Researcher: The target is the regulatory protein GemA from Pseudomonadota, and the site is a patch of helices and nearby loops. The binder is an antibody Fv.

Target: MTDRRRAMIGKLHVARQQIGMAEEDYRAMLARVGEGKTSSTTLTLPQLDRALAEMKRLGFVPKPPQKAGKRPTPTDERERYMAKVEALLADAGRPWEYADATAKRMYQIDKVAWLDLAQLRSLMVALEIEARRHGRGTEPWEK

Starting design: VH: QVQLVQSGAEVKKPGASVKVSCKAFGYTFTSHEIHWVRQAPGQGLEWVGWISPYSGKTNYAQKFQGRVTMTRDTSISTAYMELSRLRSDDTAVYYCARSNHYNLRLDIWGQGTMVTVSS VL: DIQMTQSPSSVSASVGDRVTIACRASESVRNFVNWYQQRPGKAPQLLIYAASKLQSGVPSRFSGSGSGTDFTLTINSLQPEDFATYYCQQEYGRRSTFGGGTKLEIK

Co-folded model of the target and the binder:
């Protein structure tokens, strides 16, 4: 129990850092899954599991087990993120210029195409969080 | 099937203005920036600027700032480039080209419009 | 603005030869370099984007490499249709710029 709990809290920490989630978005997510609790150390094991599931939906990619399988290249990941950004914009009825404006706000970079992989991922996550707040692509918390 | 079709050749005197059109076919006009590139006879390619057909926002090469105006009419999927106070060294073929926002490449080019400025 | 210096300005070669064309940026453009082919009397056509990626429909004898400031276009086993002028372009700076061009002529 203690080791599993510590591991899950650690994974949340890694997930937040990987996707570049803003402090207020992170605390709001914890409050939703934890019935108002805003610290990961106060969540129950089921609540921690729900928080990790939400981080995965928002773009957290846990380290996969070592296998002799094909792994995505950075080029493959970039193309998937770009396609997801385009899909999120289309669903919201917004032009590509909206994503460029988002990149300007987040990074002072005028074009999404100029973002590095980590920056592009963070932009995609920001658009995905916005879509969830407007009821687009939301998923039930319980399961 | 995707193409850009430009207006015909123009002959102008020094000091006049010219307006070249570029009509888009086969894709959503407002989804891609339109770039303008010119080529003087026997010379290389020179970037003039771009326009966003969605917002009308423009970005011009410093050399042309104050002399070039890029506009568009989204109802007929057409971009325009107007160059004023023409000089003989503005004689060139003027191309429009579509930019791909994924990788910022000019993947579709118009056929070019010859503009001749002669005294 | 970022200057693109292209070399050589011209090269003579025979069908079947291997040709390398260089392009140097005055400051880093990361991998935001495109290569275009222009045949006489025609509009330019995109060959390579993102420094090394082939545009759809471009033969595999064309390849691009480089990052930062130094870039190359390589044509393996020249064909008669490859005799044209080649241009590099950067799309990273505030304003885009082209190299001066390399005319590839049959020997």
């Amino acid at each position: 129990m203690t080791d599993r709990r510590r591991a899950m809290i650690g994974k949340l920490h890694v997930a937040r850092q990987q996707i570049g989630m803003a402090e207020e978005d992170y605390r709001a997510m914890l409050a939703r899954v934890g019935e108002g609790k805003t610290s990961s150390t106060t969540l129950t094991l089921p609540q921690l599991d729900r928080a990790l599931a939400e981080m995965k939906r928002l773009g957290f990619v846990p380290k996969p087990p070592q296998k002799a399988g094909k792994r995505p290249t950075p080029t493959d990941e970039r193309e998937r993120y770009m396609a997801k950004v385009e899909a999120l914009l289309a669903d919201a009825g917004r032009p590509w210029e909206y994503a460029d404006a988002t990149a300007k706000r987040m990074y002072q970079i005028d074009k999404v195409a100029w973002l590095d992989l980590a920056q592009l991922r963070s932009l995609m996550v920001a658009l995905e969080i916005e879509a969830r707040r407007h009821g687009r692509g939301t998923e039930p918390w319980e399961k | 099937q995707v193409q850009l079709v430009q207006s015909g050749a123009e002959v102008k005197k020094p000091g006049a203005s010219v307006k070249v059109s570029c009509k888009a076919f086969g894709y959503t006009f407002t989804s891609h920036e339109i770039h303008w590139v010119r080529q003087a006879p026997g010379q290389g390619l020179e970037w003039v600027g771009w326009i966003s057909p969605y917002s009308g926002k423009t970005n011009y090469a410093q050399k042309f700032q104050g002399r070039v105006t890029m506009t568009r009419d989204t109802s007929i999927s057409t971009a325009y480039m107007e160059l004023s106070r023409l000089r003989s060294d503005d004689t060139a073929v003027y191309y429009c080209a579509r930019s791909n926002h994924y990788n910022l490449r000019l993947d579709i080019w118009g056929q070019g419009t010859m503009v001749t400025v002669s005294s | 603005d970022i200057q693109m210096t292209q070399s050589p300005s011209s090269v003579s070669a025979s069908v079947g030869d291997r040709v390398t064309i260089a392009c140097r940026a005055s400051e880093s453009v990361r991998n935001f370099v495109n290569w275009y082919q222009q045949r006489p009397g025609k509009a330019p056509q995109l060959l390579i984007y993102a420094a090394s990626k082939l545009q759809s429909g471009v033969p595999s004898r064309f390849s691009g490499s480089g990052s930062g400031t130094d870039f190359t276009l390589t044509i393996n086993s020249l064909q008669p249709e490859d005799f044209a002028t080649y241009y590099c372009q950067q799309e990273y700076g505030r304003r885009s710029t082209f190299g001066g061009g390399t005319k590839l002529e049959i020997k």

Modeller: All structures and binding outcomes here are computed, not measured. H: and L: mark the binder's heavy and light chains, each numbered sequentially. Unprefixed residues are the target's.

Researcher: H:Trp50 grazes Lys111, and H:His101 rests against Trp96. Can I order H:Trp50Glu + H:His101Tyr without worrying about losing binding?

Modeller: No, predicted binding drops sharply from the start, with no reliable placement. Losing a large aromatic or crowding Trp96 could be responsible, but the substitutions cannot be judged separately.

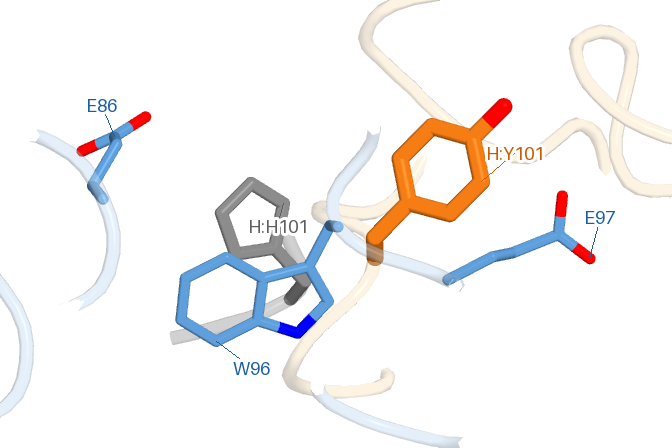
H:His101Tyr overlaid on the earlier pose near Glu86, Trp96 and Glu97, with the old side chain gray, the new orange and the target blue. Dashes in these pictures mark polar contacts in a single prediction; some don't hold up in repeat predictions, and the text doesn't count them.

Researcher: L:Phe32 lies against Ala113 and Trp114, and the L:Glu91 backbone hydrogen-bonds to Trp114. Predict the consequence of L:Phe32Tyr + L:Glu91Ile for target engagement.

Modeller: Weaker engagement is expected, and the pose becomes uncertain. The added hydroxyl or the branched isoleucine might disturb the fit around Trp114.

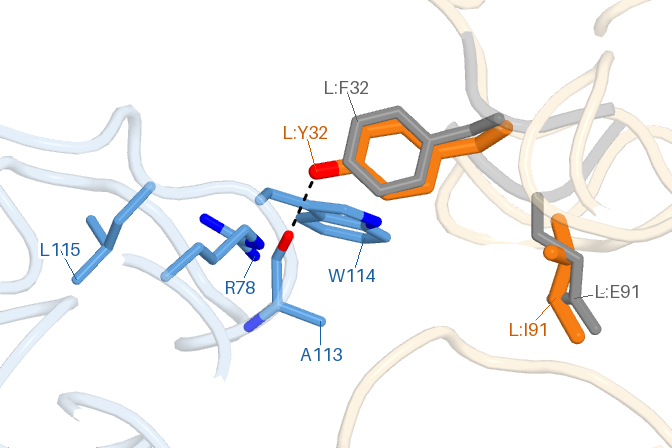
L:Phe32Tyr + L:Glu91Ile with Arg78, Ala113, Trp114 and Leu115.

Researcher: H:Ser31, in CDR-H1, has no lasting target contact. Does H:Ser31Asp weaken binding?

Modeller: No, it is predicted to strengthen it, and this becomes the running best. The aspartate brushes Pro95 and Trp96, while H:Ser55 gains a backbone hydrogen bond to Glu97. The neighbouring loops may be settling better against the target.

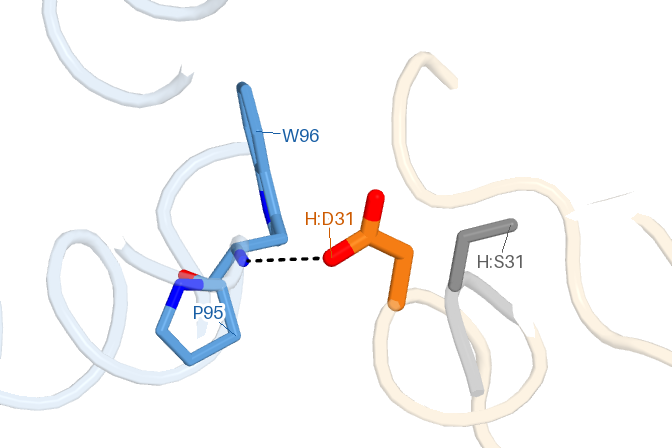
H:Ser31Asp beside Pro95 and Trp96.

Researcher: L:Arg94, in CDR-L3, also lacks a consistent contact. Could L:Arg94Asp weaken the interaction?

Modeller: Yes, the modelled interaction is far weaker. Aspartate finds no stable partner either, and the binder shifts. Direct contacts don't explain the loss, though reversing the charge might alter the loop.

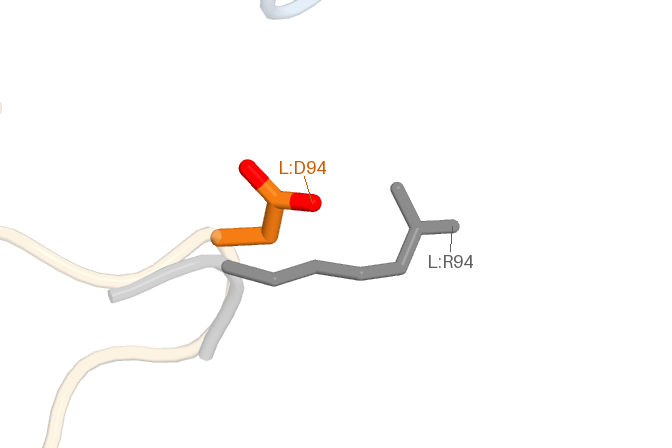
L:Arg94Asp, with the old binder overlaid on the new pose and no target residue close enough to draw.

Researcher: H:Ser52, in CDR-H2, hydrogen-bonds to Glu97. Weaker or stronger: the binder with H:Ser52Ala?

Modeller: Stronger, by prediction, so it joins H:Ser31Asp in the running best. Alanine sits against Glu97, H:Tyr54 gains a backbone hydrogen bond to that glutamate, and H:Glu33 loses its close approach to the like-charged Asp100. Together these may outweigh the lost hydroxyl bond.

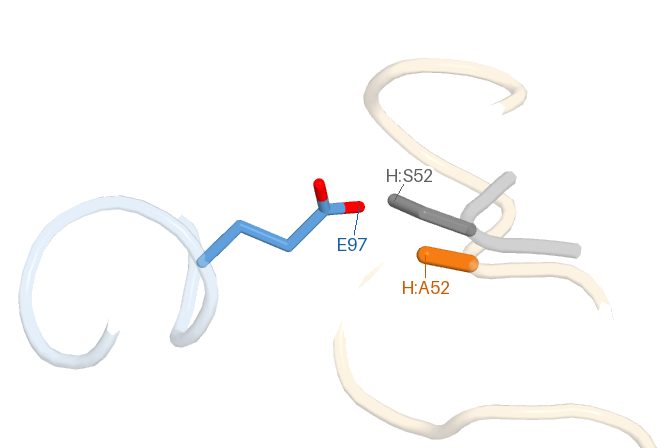
H:Ser52Ala beside Glu97.

Researcher: L:Tyr92, in CDR-L3, leans on Trp114. Claim: the L:Tyr92Phe variant and the running best bind about equally. True or false?

Modeller: True, about equally in the prediction. Phenylalanine keeps the Trp114 contact, suggesting that the ring matters more than the hydroxyl. The running best retains tyrosine.

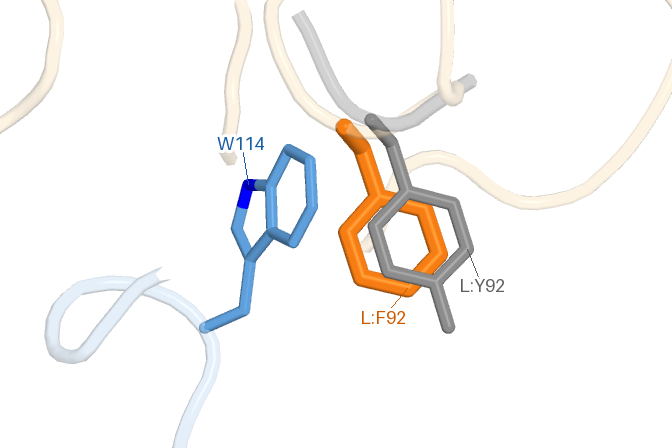
L:Tyr92Phe beside Trp114.

Researcher: H:Tyr54, in CDR-H2, covers Pro95 and Glu97, besides its backbone bond. Can I order H:Tyr54Asn without losing binding?

Modeller: No, binding is expected to fall steeply, and no dependable pose emerges. A small polar amide probably cannot replace the broad surface that an aromatic ring offers proline.

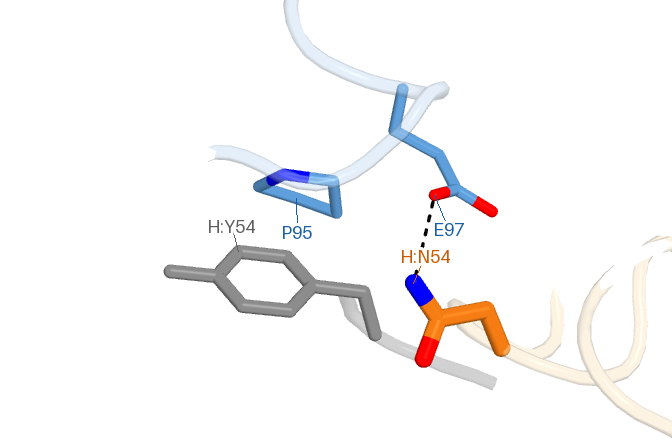
H:Tyr54Asn with Pro95 and Glu97.

Researcher: L:Glu91, in CDR-L3, bonds to Trp114 through its backbone. What does L:Glu91Met do to engagement?

Modeller: Essentially no change is predicted, so glutamate stays. The pose moves, but the bond survives, plausibly because a backbone contact does not need the acidic side chain.

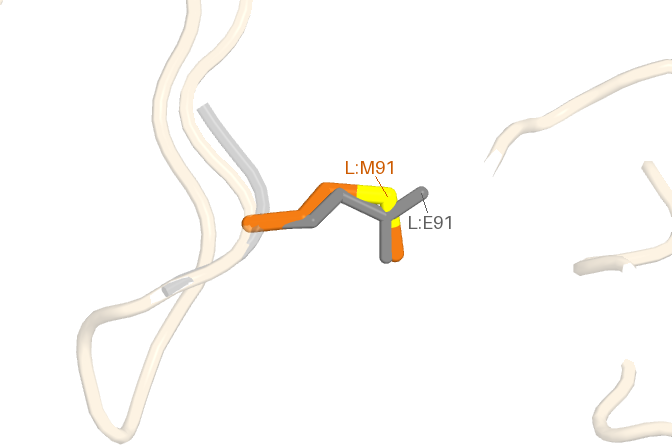
L:Glu91Met, with no target residue near enough to draw.

Researcher: H:Glu33 forms a salt bridge with Lys111, and L:Arg30 hydrogen-bonds to the Trp114 backbone. Does H:Glu33Leu + L:Arg30Ile weaken binding?

Modeller: Yes, computed binding is much weaker, with no trustworthy placement. Hydrocarbon side chains can make neither polar contact, which probably explains the loss, although each substitution's share is unknown.

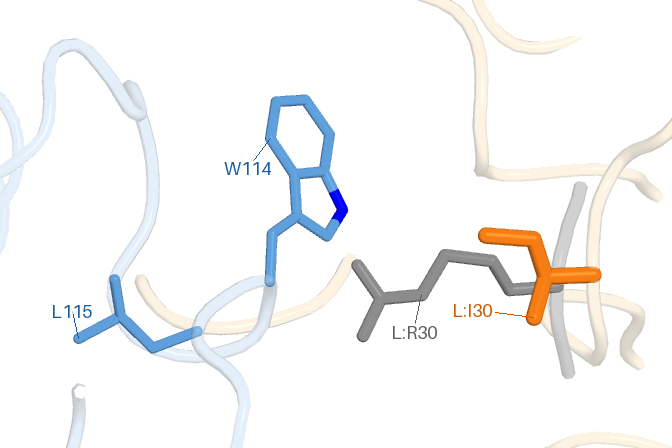
L:Arg30Ile overlaid on the earlier pose near Trp114 and Leu115.

Researcher: H:Tyr102, in CDR-H3, presses against Met82 and Glu86, hydrogen-bonds to Glu86, and bonds through its backbone to Arg78. L:Phe32 meets Ala113 and Trp114. Could H:Tyr102Trp + L:Phe32Glu weaken the interaction?

Modeller: Yes, a large loss is predicted, and the new contacts are uncertain. Tryptophan adds bulk and removes the hydroxyl, while glutamate brings charge to a nonpolar patch. Either could hurt.

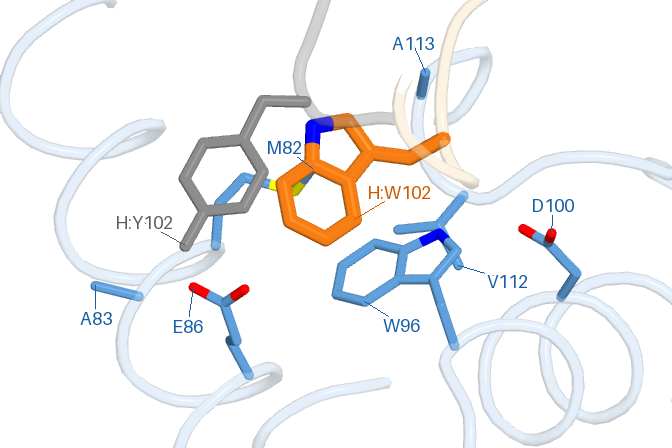
H:Tyr102Trp overlaid on the earlier pose, with surroundings including Met82, Ala83, Glu86 and Trp96.

Researcher: H:Asn103, in CDR-H3, initially hydrogen-bonded to Arg78, now only skims Arg78 and Glu79. Weaker or stronger with H:Asn103Glu?

Modeller: Far weaker as modelled, without a settled pose. Glutamate might seem a partner for Arg78, but repulsion from Glu79 or its extra length may dominate.

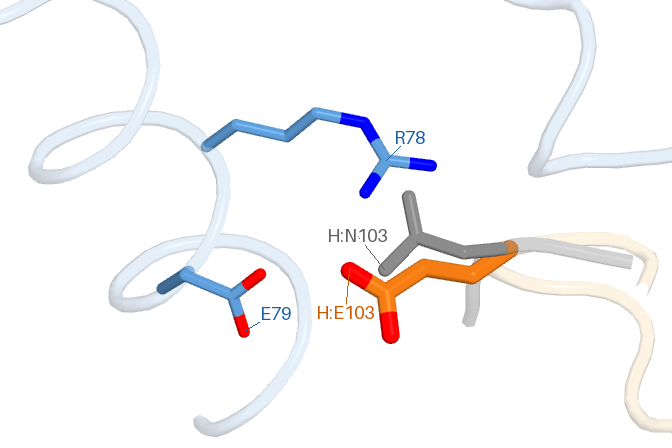
H:Asn103Glu overlaid on the earlier pose near Arg78 and Glu79.

Researcher: Take L:Phe32 alone, the CDR-L1 ring against Ala113 and Trp114. Claim: L:Phe32Ala and the running best bind about equally. True or false?

Modeller: False; the variant is predicted to bind far worse and cannot be placed reliably. A methyl group presumably leaves empty the space that the ring fills beside Trp114.

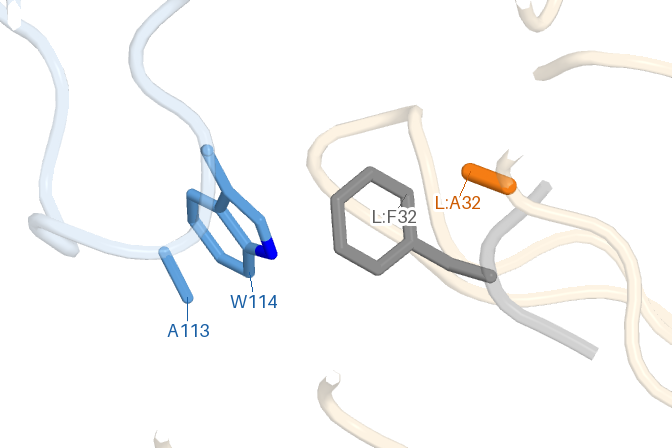
L:Phe32Ala with Ala113 and Trp114.

Researcher: H:Leu104, in CDR-H3, nestles against Lys111, Ala113 and Trp114. Can I safely order H:Leu104Tyr?

Modeller: No, expected binding drops a long way, and the placement is doubtful. A space that suits leucine may be too tight for a longer, rigid ring with a polar tip.

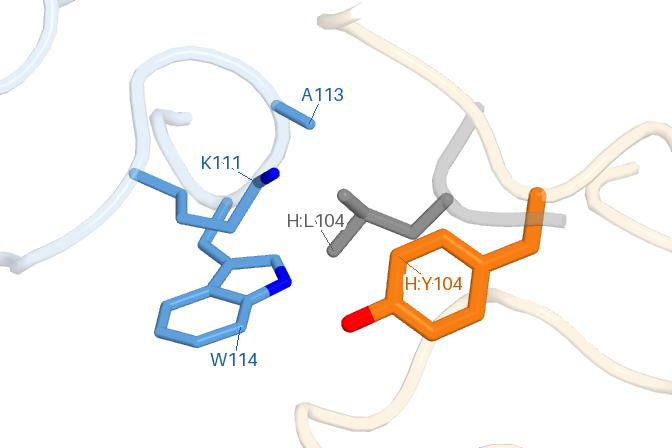
H:Leu104Tyr with Lys111, Ala113 and Trp114.

Researcher: H:Glu33, in CDR-H1, still pairs with Lys111. Predict the consequence of H:Glu33Thr alone.

Modeller: Much weaker engagement is predicted, with no convincing pose. Threonine is polar but short and uncharged. Like the earlier leucine, it cannot form the salt bridge, which suggests that this charge pair matters.

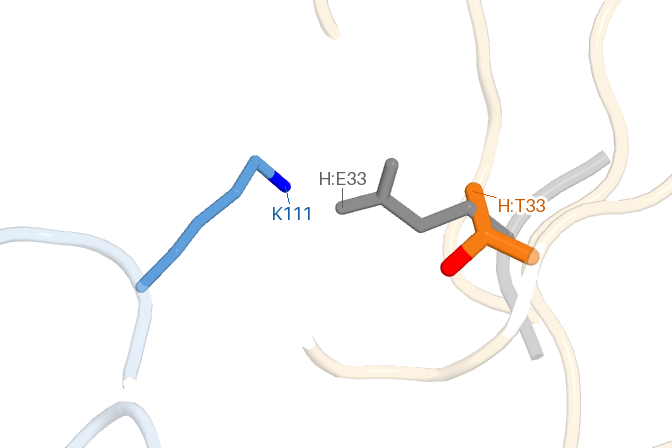
H:Glu33Thr overlaid on the earlier pose near Lys111.

Researcher: H:Tyr102 contacts Arg78, Met82 and Glu86, while L:Lys53, in CDR-L2, just reaches Thr75. Does H:Tyr102Arg + L:Lys53Arg weaken binding?

Modeller: No, it strengthens predicted binding, and both substitutions enter the running best. H:Arg102 forms salt bridges with Glu79 and Glu86 and lies along Met82 and Ala83. L:Arg53 also pairs with Glu79, and H:His101 gains a hydrogen bond to Glu86. Arginine seems to suit this acidic helical surface, offering a positive tip on a stem that can pack, but neither substitution can be credited alone.

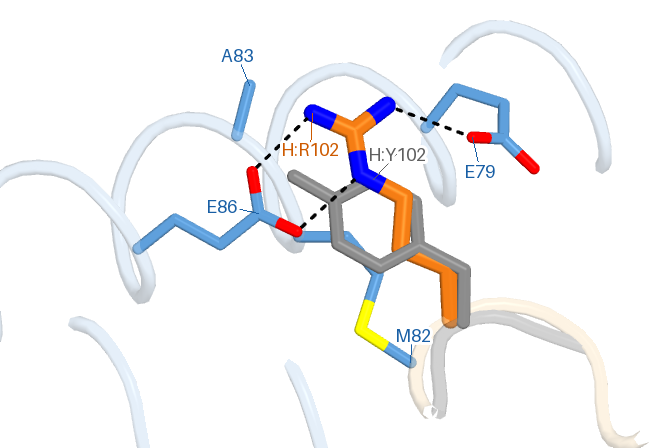
H:Tyr102Arg with Glu79, Met82, Ala83 and Glu86.

Researcher: H:His101, in CDR-H3, now bonds to Glu86 as well as touching Trp96. Could H:His101Pro weaken the interaction?

Modeller: Yes, severely, according to the prediction. Proline still meets Trp96, but the Glu86 bond is gone. That loss, or proline's constraint on the loop backbone, may be the cause. Histidine stays.

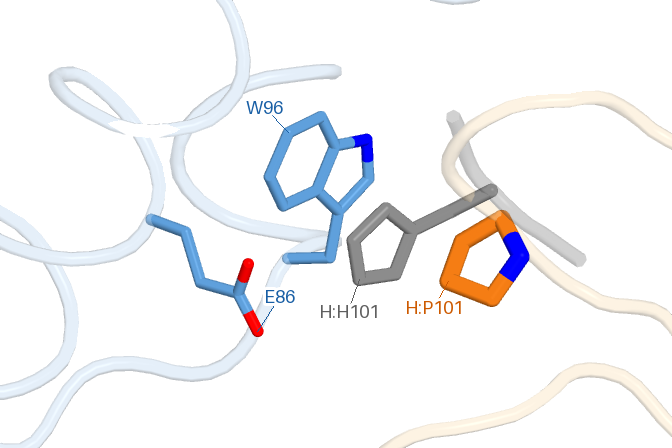
H:His101Pro with Glu86 and Trp96.

Researcher: Which design is best overall?

Modeller: The one carrying H:Ser31Asp + H:Ser52Ala + H:Tyr102Arg + L:Lys53Arg. It is predicted to bind far better than the start, with a confidently modelled interface. In this complex, H:Asp31 rests against Trp96 and hydrogen-bonds to its backbone.

Final design: VH: QVQLVQSGAEVKKPGASVKVSCKAFGYTFTDHEIHWVRQAPGQGLEWVGWIAPYSGKTNYAQKFQGRVTMTRDTSISTAYMELSRLRSDDTAVYYCARSNHRNLRLDIWGQGTMVTVSS VL: DIQMTQSPSSVSASVGDRVTIACRASESVRNFVNWYQQRPGKAPQLLIYAASRLQSGVPSRFSGSGSGTDFTLTINSLQPEDFATYYCQQEYGRRSTFGGGTKLEIK

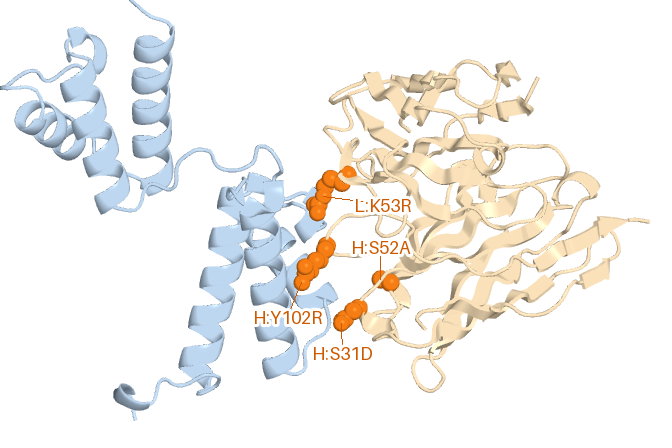
The whole final complex, with the target pale blue, the binder pale orange and side chains that differ from the start as orange spheres.

Researcher: What does this target want from a binder?

Modeller: The predictions favor charge matched locally: arginines at H:102 and L:53, taken together, facing the Glu79 and Glu86 patch, and glutamate at H:33 facing Lys111. Along Pro95 to Glu97, they favor aspartate at H:31, a small alanine at H:52 and an aromatic ring at H:54, with H:Ser55 bonding to Glu97 and H:His101 spanning Trp96 and Glu86.

Around Ala113 and Trp114, they favor close nonpolar packing from L:Phe32 and H:Leu104, with L:Arg30 reaching the target backbone. Phenylalanine at L:92 and methionine at L:91 are tolerated without gain.

They argue against removing the rings at H:54 or L:32, neutralizing H:Glu33, enlarging H:Leu104 to tyrosine, or putting proline at H:101. Acidic substitutions at H:103 and L:94 are also disfavored, so a position with little direct contact is not necessarily free to change.